# Substitutions in a minibinder against an Imm33-like protein

The target is an Imm33-like domain-containing protein from Flavobacteriales, possibly just one domain of it. Its site spans strands and loops that mix acidic, aromatic and aliphatic side chains.

Target sequence: MENQESGVLKRYIELQKLTCKKYNSDFTPIDEKFFIGISSNLELEPLNGLRHPKHGKMDGWYIWSGEWSDEDDFFKPLCLEHLIELKPEITKYLGLDIGFRFLTDKNGYEDVWFDENITELK

Starting minibinder, 91 residues: MTRRQRRFRREAAFLRRELRGAAERAAAQIEENRDDPDEIRRLAEGFERTGGSLLAQFVEKVGTDALDAVRLSTDVFARVLAEVIEAARAQ

Predicted complex (target, then binder):
């Protein structure tokens, strides 16, 4: 029977598990009830993501392009389904465990790493 | 210290940390692929684009009115690139 929590995620779960194996990460799926933070402009190069621990209604993923900002309103919440439609090319990274970061560009460059400095909320 | 000086130092420290990490990871990938010249080329080009983008963002963030800001960003990039070359033994 269809599992509502994983309906959108099913299309990308296999790719996410492969990415986790490639980079030696535990597979940590997103619960569709939680939100992902995105910057207002995702069209700059490179595209970045990092995953903090879950916080409130936020899963902990934050995705941006261009300049990082530590202002509280730099990121806006977006549901997983909308993010997959907006940026399908990065959904394969979204199963990476807390502490992982990625950087990718339009030419196929890919950099994925673990950053212990982001495994705790500040 | 002024607000502008604190921002410059914070952004420079951020730039240096990010470039160093990226360079070290690129060097490791190059070493893992030392028998694949096409992959080495792709990795080097990807790092150059990433580094160039970070430098451009740094300059835009701290402004273009300070010659020191431009020199710092180019010195950081040049130093990081030299470390990548040495680590990868790209000769």
């Amino acid at each position: 029977m269809e599992n509502q929590e994983s309906g959108v995620l099913k299309r990308y779960i296999e790719l996410q598990k492969l990415t986790c194996k490639k980079y030696n990460s535990d597979f940590t799926p997103i619960d569709e009830k939680f939100f992902i933070g995105i910057s207002s402009n995702l069209e700059l190069e490179p595209l970045n993501g990092l995953r903090h621990p879950k916080h409130g209604k936020m899963d902990g993923w934050y995705i941006w392009s261009g300049e990082w900002s530590d202002e509280d309103d730099f990121f806006k919440p977006l549901c997983l389904e909308h993010l997959i439609e907006l940026k399908p090319e990065i959904t394969k990274y979204l199963g990476l465990d807390i502490g992982f970061r990625f950087l990718t560009d339009k030419n196929g460059y890919e950099d994925v790493w673990f950053d212990e400095n982001i495994t705790e909320l500040k | 210290m002024t607000r502008r000086q604190r921002r410059f130092r914070r952004e420079a420290a951020f730039l240096r940390r990010e470039l160093r990490g990226a360079a070290e990871r690129a060097a490791a990938q190059i070493e893992e692929n030392r028998d694949d010249p096409d992959e080495i080329r792709r990795l080097a080009e990807g790092f150059e684009r990433t580094g160039g983008s970070l430098l451009a963002q740094f300059v835009e963030k701290v402004g273009t009115d300070a010659l020191d800001a431009v020199r710092l960003s180019t010195d950081v990039f040049a130093r990081v690139l030299a470390e990548v070359i040495e680590a990868a033994r790209a000769q």

All structures and outcomes here are computed rather than measured, and real binding may differ. Each round is compared with the reference, the best design so far. Substitutions always refer to the binder.

## Round 1: E32->A + E83->Q

What happens when helices 1 and 3 each lose a glutamate?

Prediction: The pair is expected to be highly advantageous and becomes the reference. A binder that could not be placed reliably now docks. Neither new residue holds a contact with the target, so direct interactions do not explain the gain.

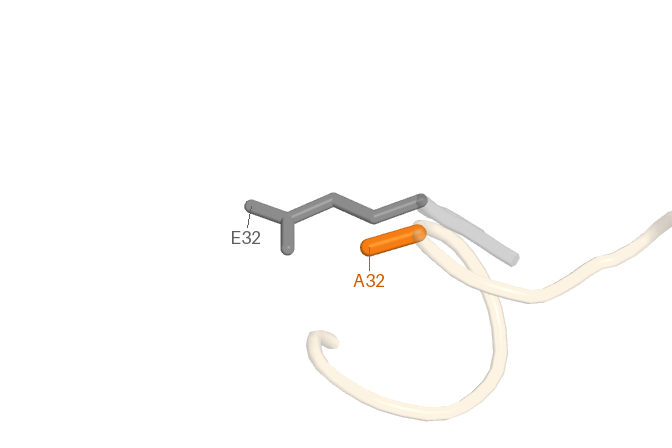
E32->A, with no target residue near enough to draw; close-ups show old side chains gray, new ones orange and target residues blue. In every panel, a dashed line is a polar contact in that particular model; the discussion ignores those that don't recur across predictions.

## Round 2: R25->Y

How does tyrosine fare at position 25 of helix 1?

Prediction: Modelled binding is greatly reduced. R25 rests against target D111 and W113, forming a salt bridge with D111. Tyrosine cannot supply that charge, which may be why the docking becomes uncertain.

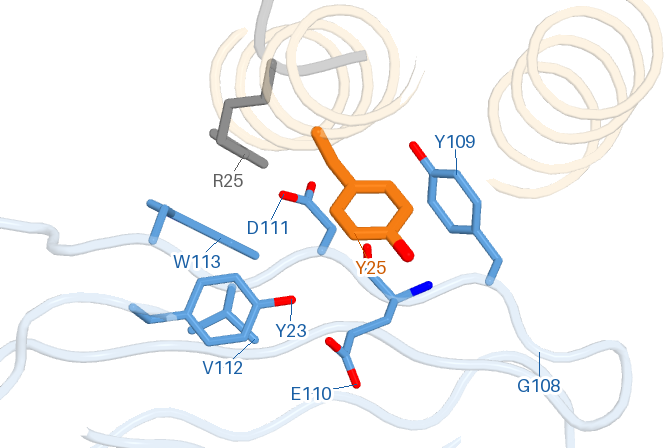
R25->Y overlaid on the reference pose, by target D111 and W113.

## Round 3: R25->E + A26->L

What about glutamate there, with leucine next door?

Prediction: This is expected to be severely damaging, leaving no reliable placement. Glutamate would probably repel target D111, and leucine might crowd target Y109, which A26 only grazes.

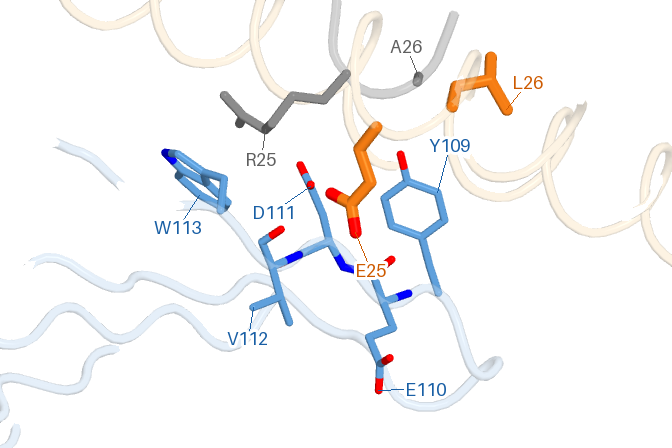
R25->E + A26->L on the reference pose, near target Y109, D111 and W113.

## Round 4: E11->L + E18->R

What follows when two helix 1 glutamates become leucine and arginine?

Prediction: Computed binding is sharply reduced. E11 lies against target W68 and hydrogen-bonds to the target's D70 backbone, whereas leucine merely brushes W68. Reversing the charge at 18 removes a salt bridge to target R101. Binder R10 also loses its bridge to target D70.

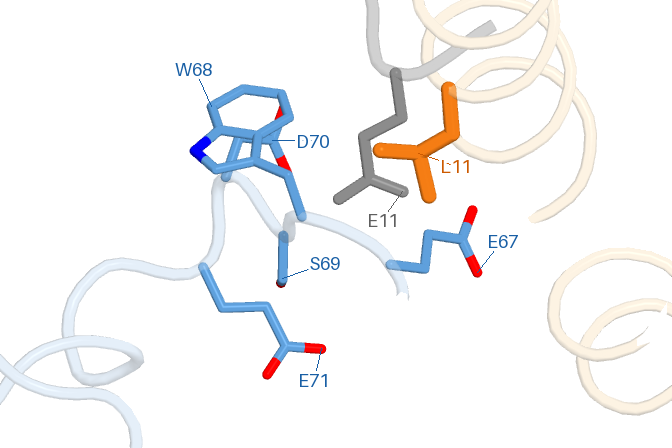
E11->L beside target W68, S69 and D70.

## Round 5: R10->W + E18->D

How does helix 1 respond to tryptophan and a shorter acid?

Prediction: Predicted binding falls steeply. Position 10 trades its salt bridge with target D70 for packing against target W68, while D18 still pairs with target R101. The binder shifts: its R6 gains contacts, but its R7 loses a bridge to target E71.

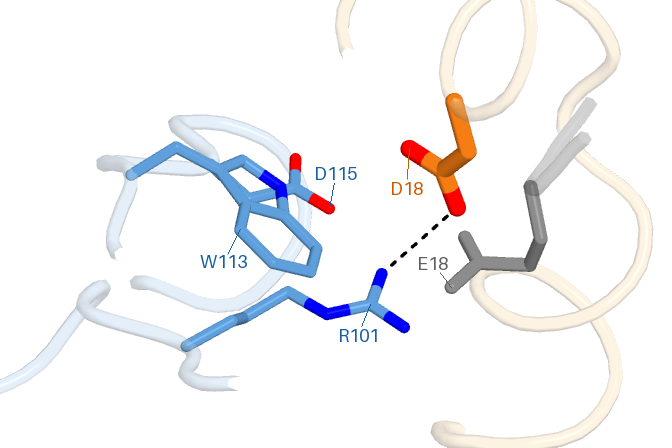
E18->D with target R101, W113 and D115.

## Round 6: E11->Y + R42->L

What do tyrosine in helix 1 and leucine in helix 2 bring?

Prediction: They are predicted to be very damaging. Tyrosine keeps none of E11's contacts with target W68 and D70, and leucine loses R42's light touch on target Y109. The salt bridges of binder R7 and R10 also disappear, suggesting that this end of helix 1 disengages.

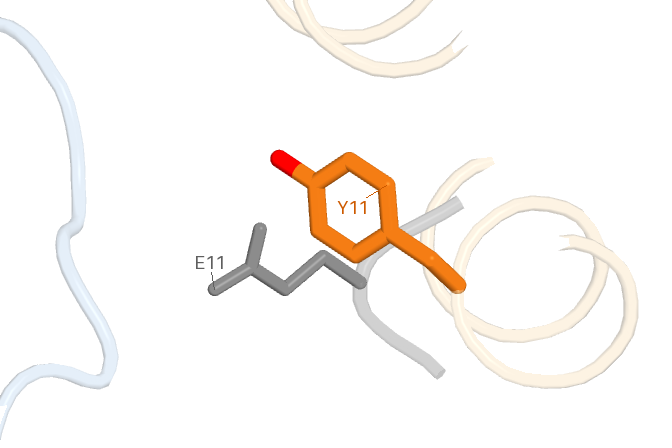
E11->Y, with the old binder on the new pose and no target residue within drawing range.

## Round 7: R25->N + R49->Y

What if helices 1 and 2 each give up an arginine?

Prediction: Expected binding is greatly reduced, and the pose becomes doubtful. R25 pairs with target D111, while R49 pairs with target D105 and leans on target N107. Neutral replacements can form neither salt bridge.

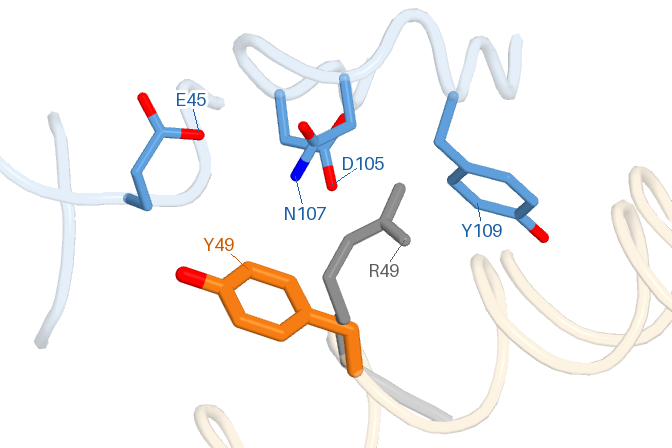
R49->Y on the reference pose, by target D105 and N107.

## Round 8: G46->I

How does isoleucine compare with glycine in helix 2?

Prediction: It is modelled as highly damaging, with no dependable docking. G46 just reaches target Y109, so a branched side chain probably lacks room there.

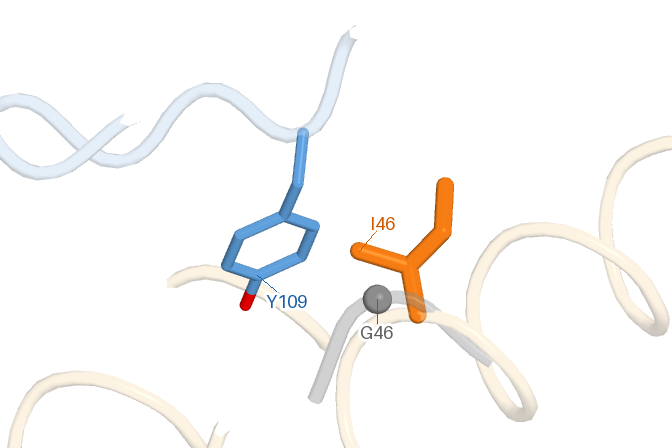
G46->I on the reference pose, beside target Y109.

## Round 9: Q29->E + F47->S

What comes of an acid in helix 1 and serine in helix 2?

Prediction: Computed binding drops heavily, and placement is uncertain. Both original residues lightly contact target Y109, and Q29 also skims target E110 and D111. Repulsion from those acids or loss of the phenyl ring could be responsible.

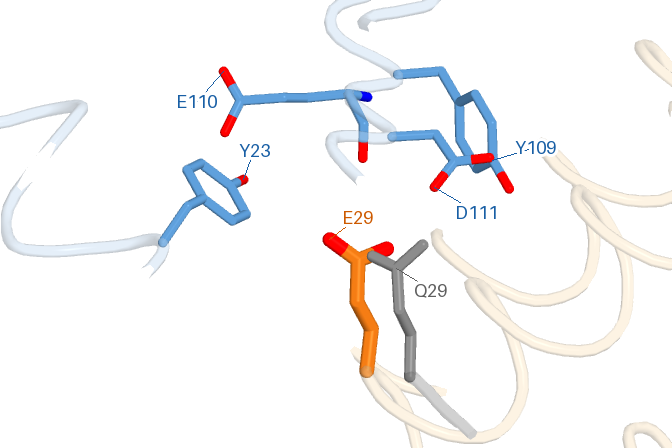
Q29->E on the reference pose, near target Y109, E110 and D111.

## Round 10: T50->V

What does exchanging a hydroxyl for a methyl do in helix 2?

Prediction: Predicted binding is improved, and V50 joins the reference. Valine retains threonine's packing against target P46, L103 and Y109 and adds target D105. This largely nonpolar patch plausibly prefers a hydrocarbon side chain. Elsewhere, binder E11 gains a hydrogen bond to target S69, and binder F14 meets target W64.

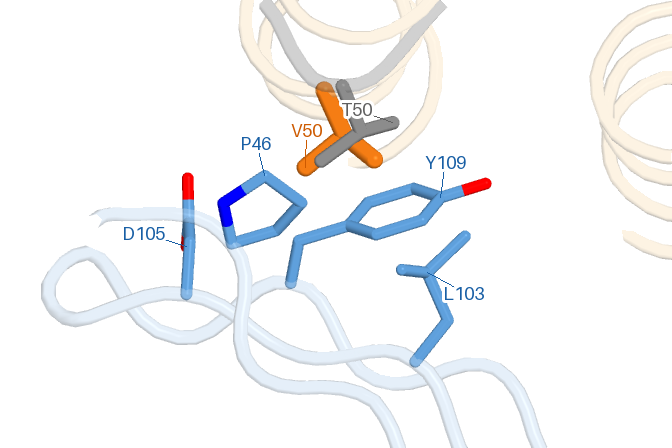
T50->V among target P46, L103, D105 and Y109.

## Round 11: L72->A + F77->Y

How do alanine and tyrosine fare in helix 3?

Prediction: The pair is expected to be damaging. Neither position steadily contacts the target before or after, yet binder Q57 loses a hydrogen bond to target G66, and binder K61 its packing against target E67. The effect is presumably indirect.

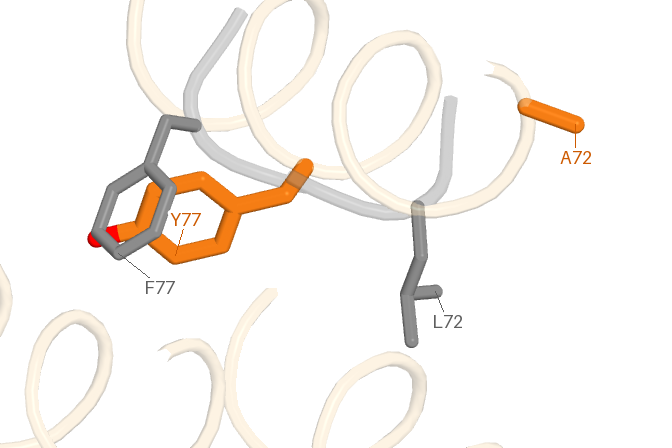
L72->A + F77->Y, with the old binder on the new pose and no target residue near enough to show.

## Round 12: L54->K

What happens with lysine at position 54 of helix 2?

Prediction: Modelled binding is strongly reduced. Either side chain only grazes target L103, but binder R7 and R10 lose their salt bridges. A charge beside this nonpolar residue may unsettle the wider interface.

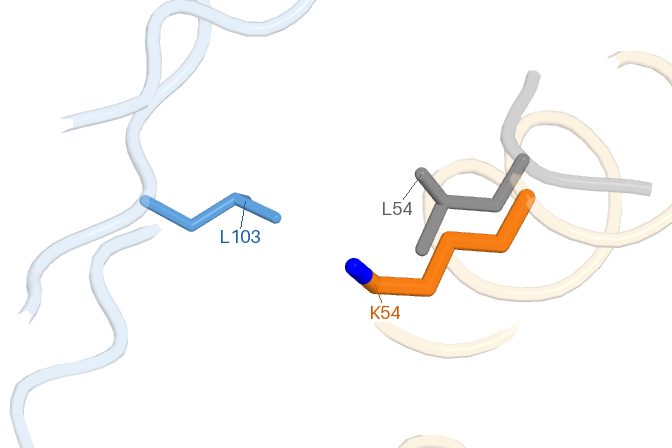
L54->K next to target L103.

## Round 13: E31->V + R79->E

What about valine in helix 1 and a charge reversal in helix 3?

Prediction: The pair is predicted to be advantageous and is carried forward. Neither position has a lasting target contact, so the cause is unclear. Binder L54 now nestles against target P46 and G66, while binder Q57 swaps a hydrogen bond from the target's G66 backbone to its E45 backbone.

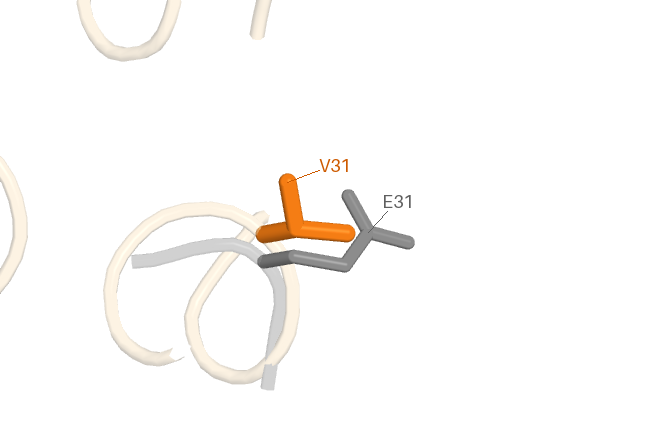
E31->V, with no target residue close enough to draw.

## Round 14: F58->L

How does leucine compare with phenylalanine in helix 2?

Prediction: Expected binding is much reduced. F58 lies against target E67 and makes a backbone hydrogen bond to it, while leucine does neither. Binder L54 also loses its packing, so the ring may help seat this stretch of helix.

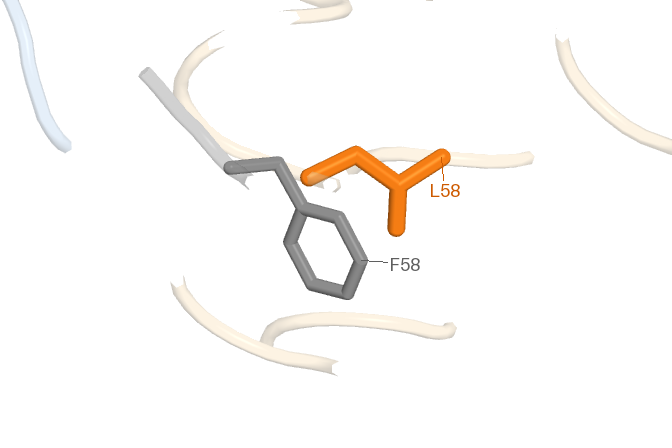
F58->L, with the old binder on the new pose and no target residue in drawing range.

## Round 15: R25->L + F58->L

What if position 25 becomes leucine along with position 58?

Prediction: The combination is computed to be very damaging, with no trustworthy pose. F58->L alone still docks, so the further loss probably reflects removing R25 from target D111 and W113.

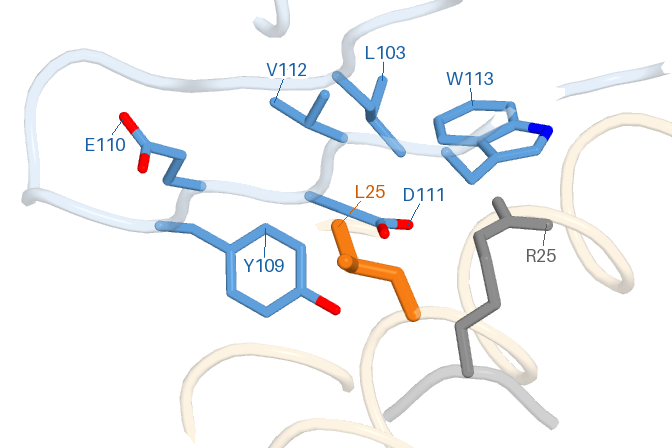
R25->L on the reference pose, by target D111 and W113.

## Round 16: R7->L + F47->K

What results when helix 1 loses a positive charge and helix 2 gains one?

Prediction: Predicted binding is greatly reduced, and docking becomes unreliable. Leucine cannot reproduce R7's salt bridge to target E71, and lysine replaces a ring that now rests on target Y109. Either loss could matter.

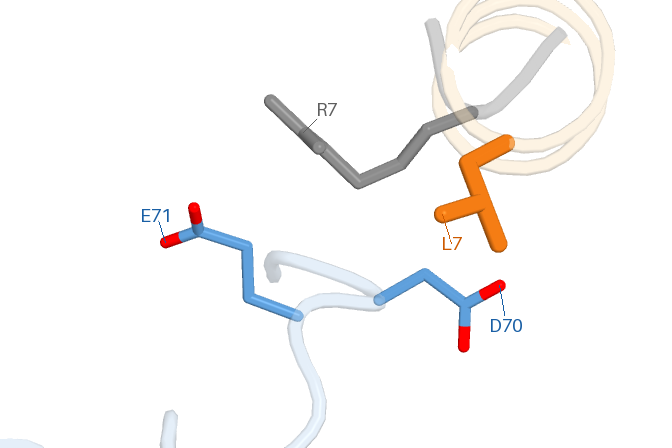
R7->L on the reference pose, beside target D70 and E71.

## Round 17: R49->L + S53->R

What does moving an arginine one turn along helix 2 do?

Prediction: It is predicted to be tolerated, with modelled binding about unchanged, and the reference stays. Leucine gives up the salt bridge to target D105. R53 packs against target E45 in place of serine's hydrogen bond to that backbone, perhaps compensating despite the like charge of nearby target K106.

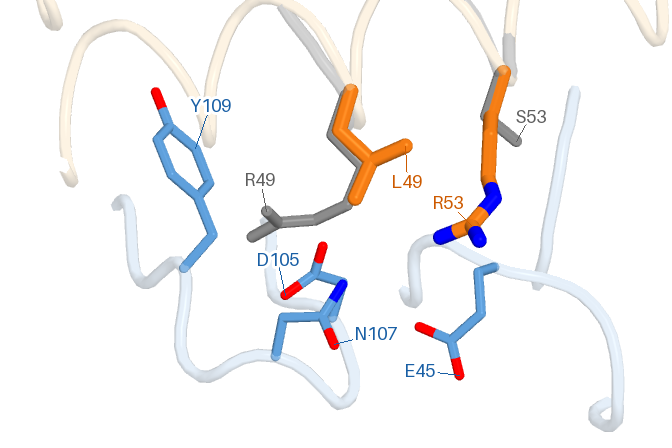
R49->L + S53->R with target E45, D105 and N107.

## Round 18: R25->W

How does tryptophan fare at position 25?

Prediction: It is expected to be highly damaging, leaving the placement unresolved. A large ring apparently cannot replace arginine's combination of packing against target W113 and charge pairing with target D111.

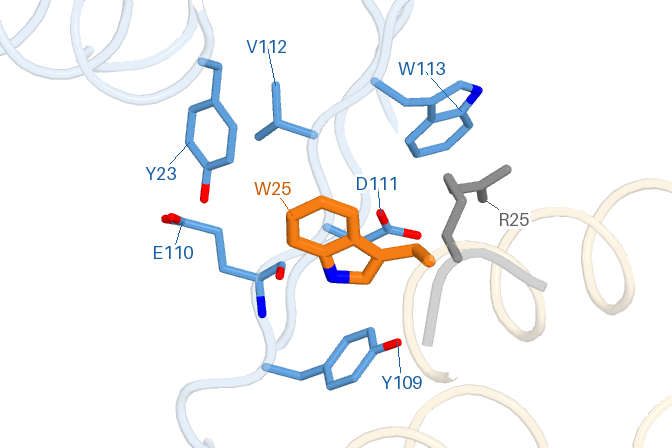
R25->W on the reference pose, near target D111 and W113.

## What does this target want from a binder?

The best design comes from round 13 and carries E31->V + E32->A + T50->V + R79->E + E83->Q. Its predicted binding is greatly improved over the start, and its interface is modelled with confidence.

Final sequence: MTRRQRRFRREAAFLRRELRGAAERAAAQIVANRDDPDEIRRLAEGFERVGGSLLAQFVEKVGTDALDAVRLSTDVFAEVLAQVIEAARAQ

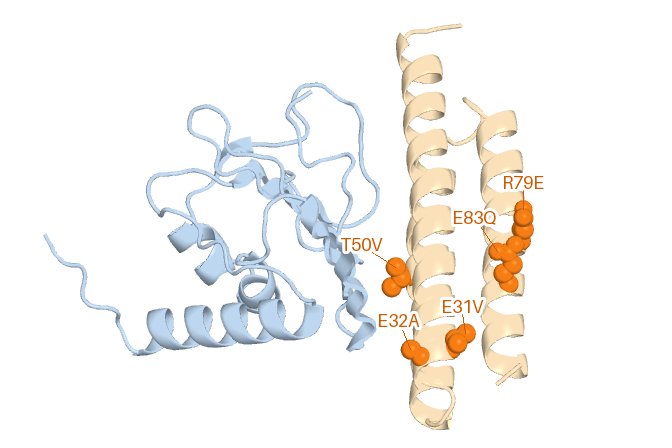
The final complex, with the target pale blue, the binder pale orange and side chains that differ from the start as orange spheres.

On helix 1, the predictions favor complementary charges: arginines at 7, 10 and 25 facing target E71, D70 and D111, and an acid at 18 facing target R101. Binder E11 hydrogen-bonds to the target's S69 and D70, and binder F14 meets target W64 and W68. Every variant lacking R25 loses reliable docking.

On helix 2, they favor close nonpolar packing: glycine at 46, phenylalanine at 47, valine at 50 and leucine at 54, around target P46, L103 and Y109. Binder Q57, F58 and K61 engage target E67, while positions 49 and 53 tolerate at least one joint substitution.

The predictions argue against bulk at 46, lysine at 54, leucine at 58 and stripping helix 1 of its charged contacts. Positions outside the interface also deserve attention, since four of the five retained substitutions lie there, though each is tested only in a pair.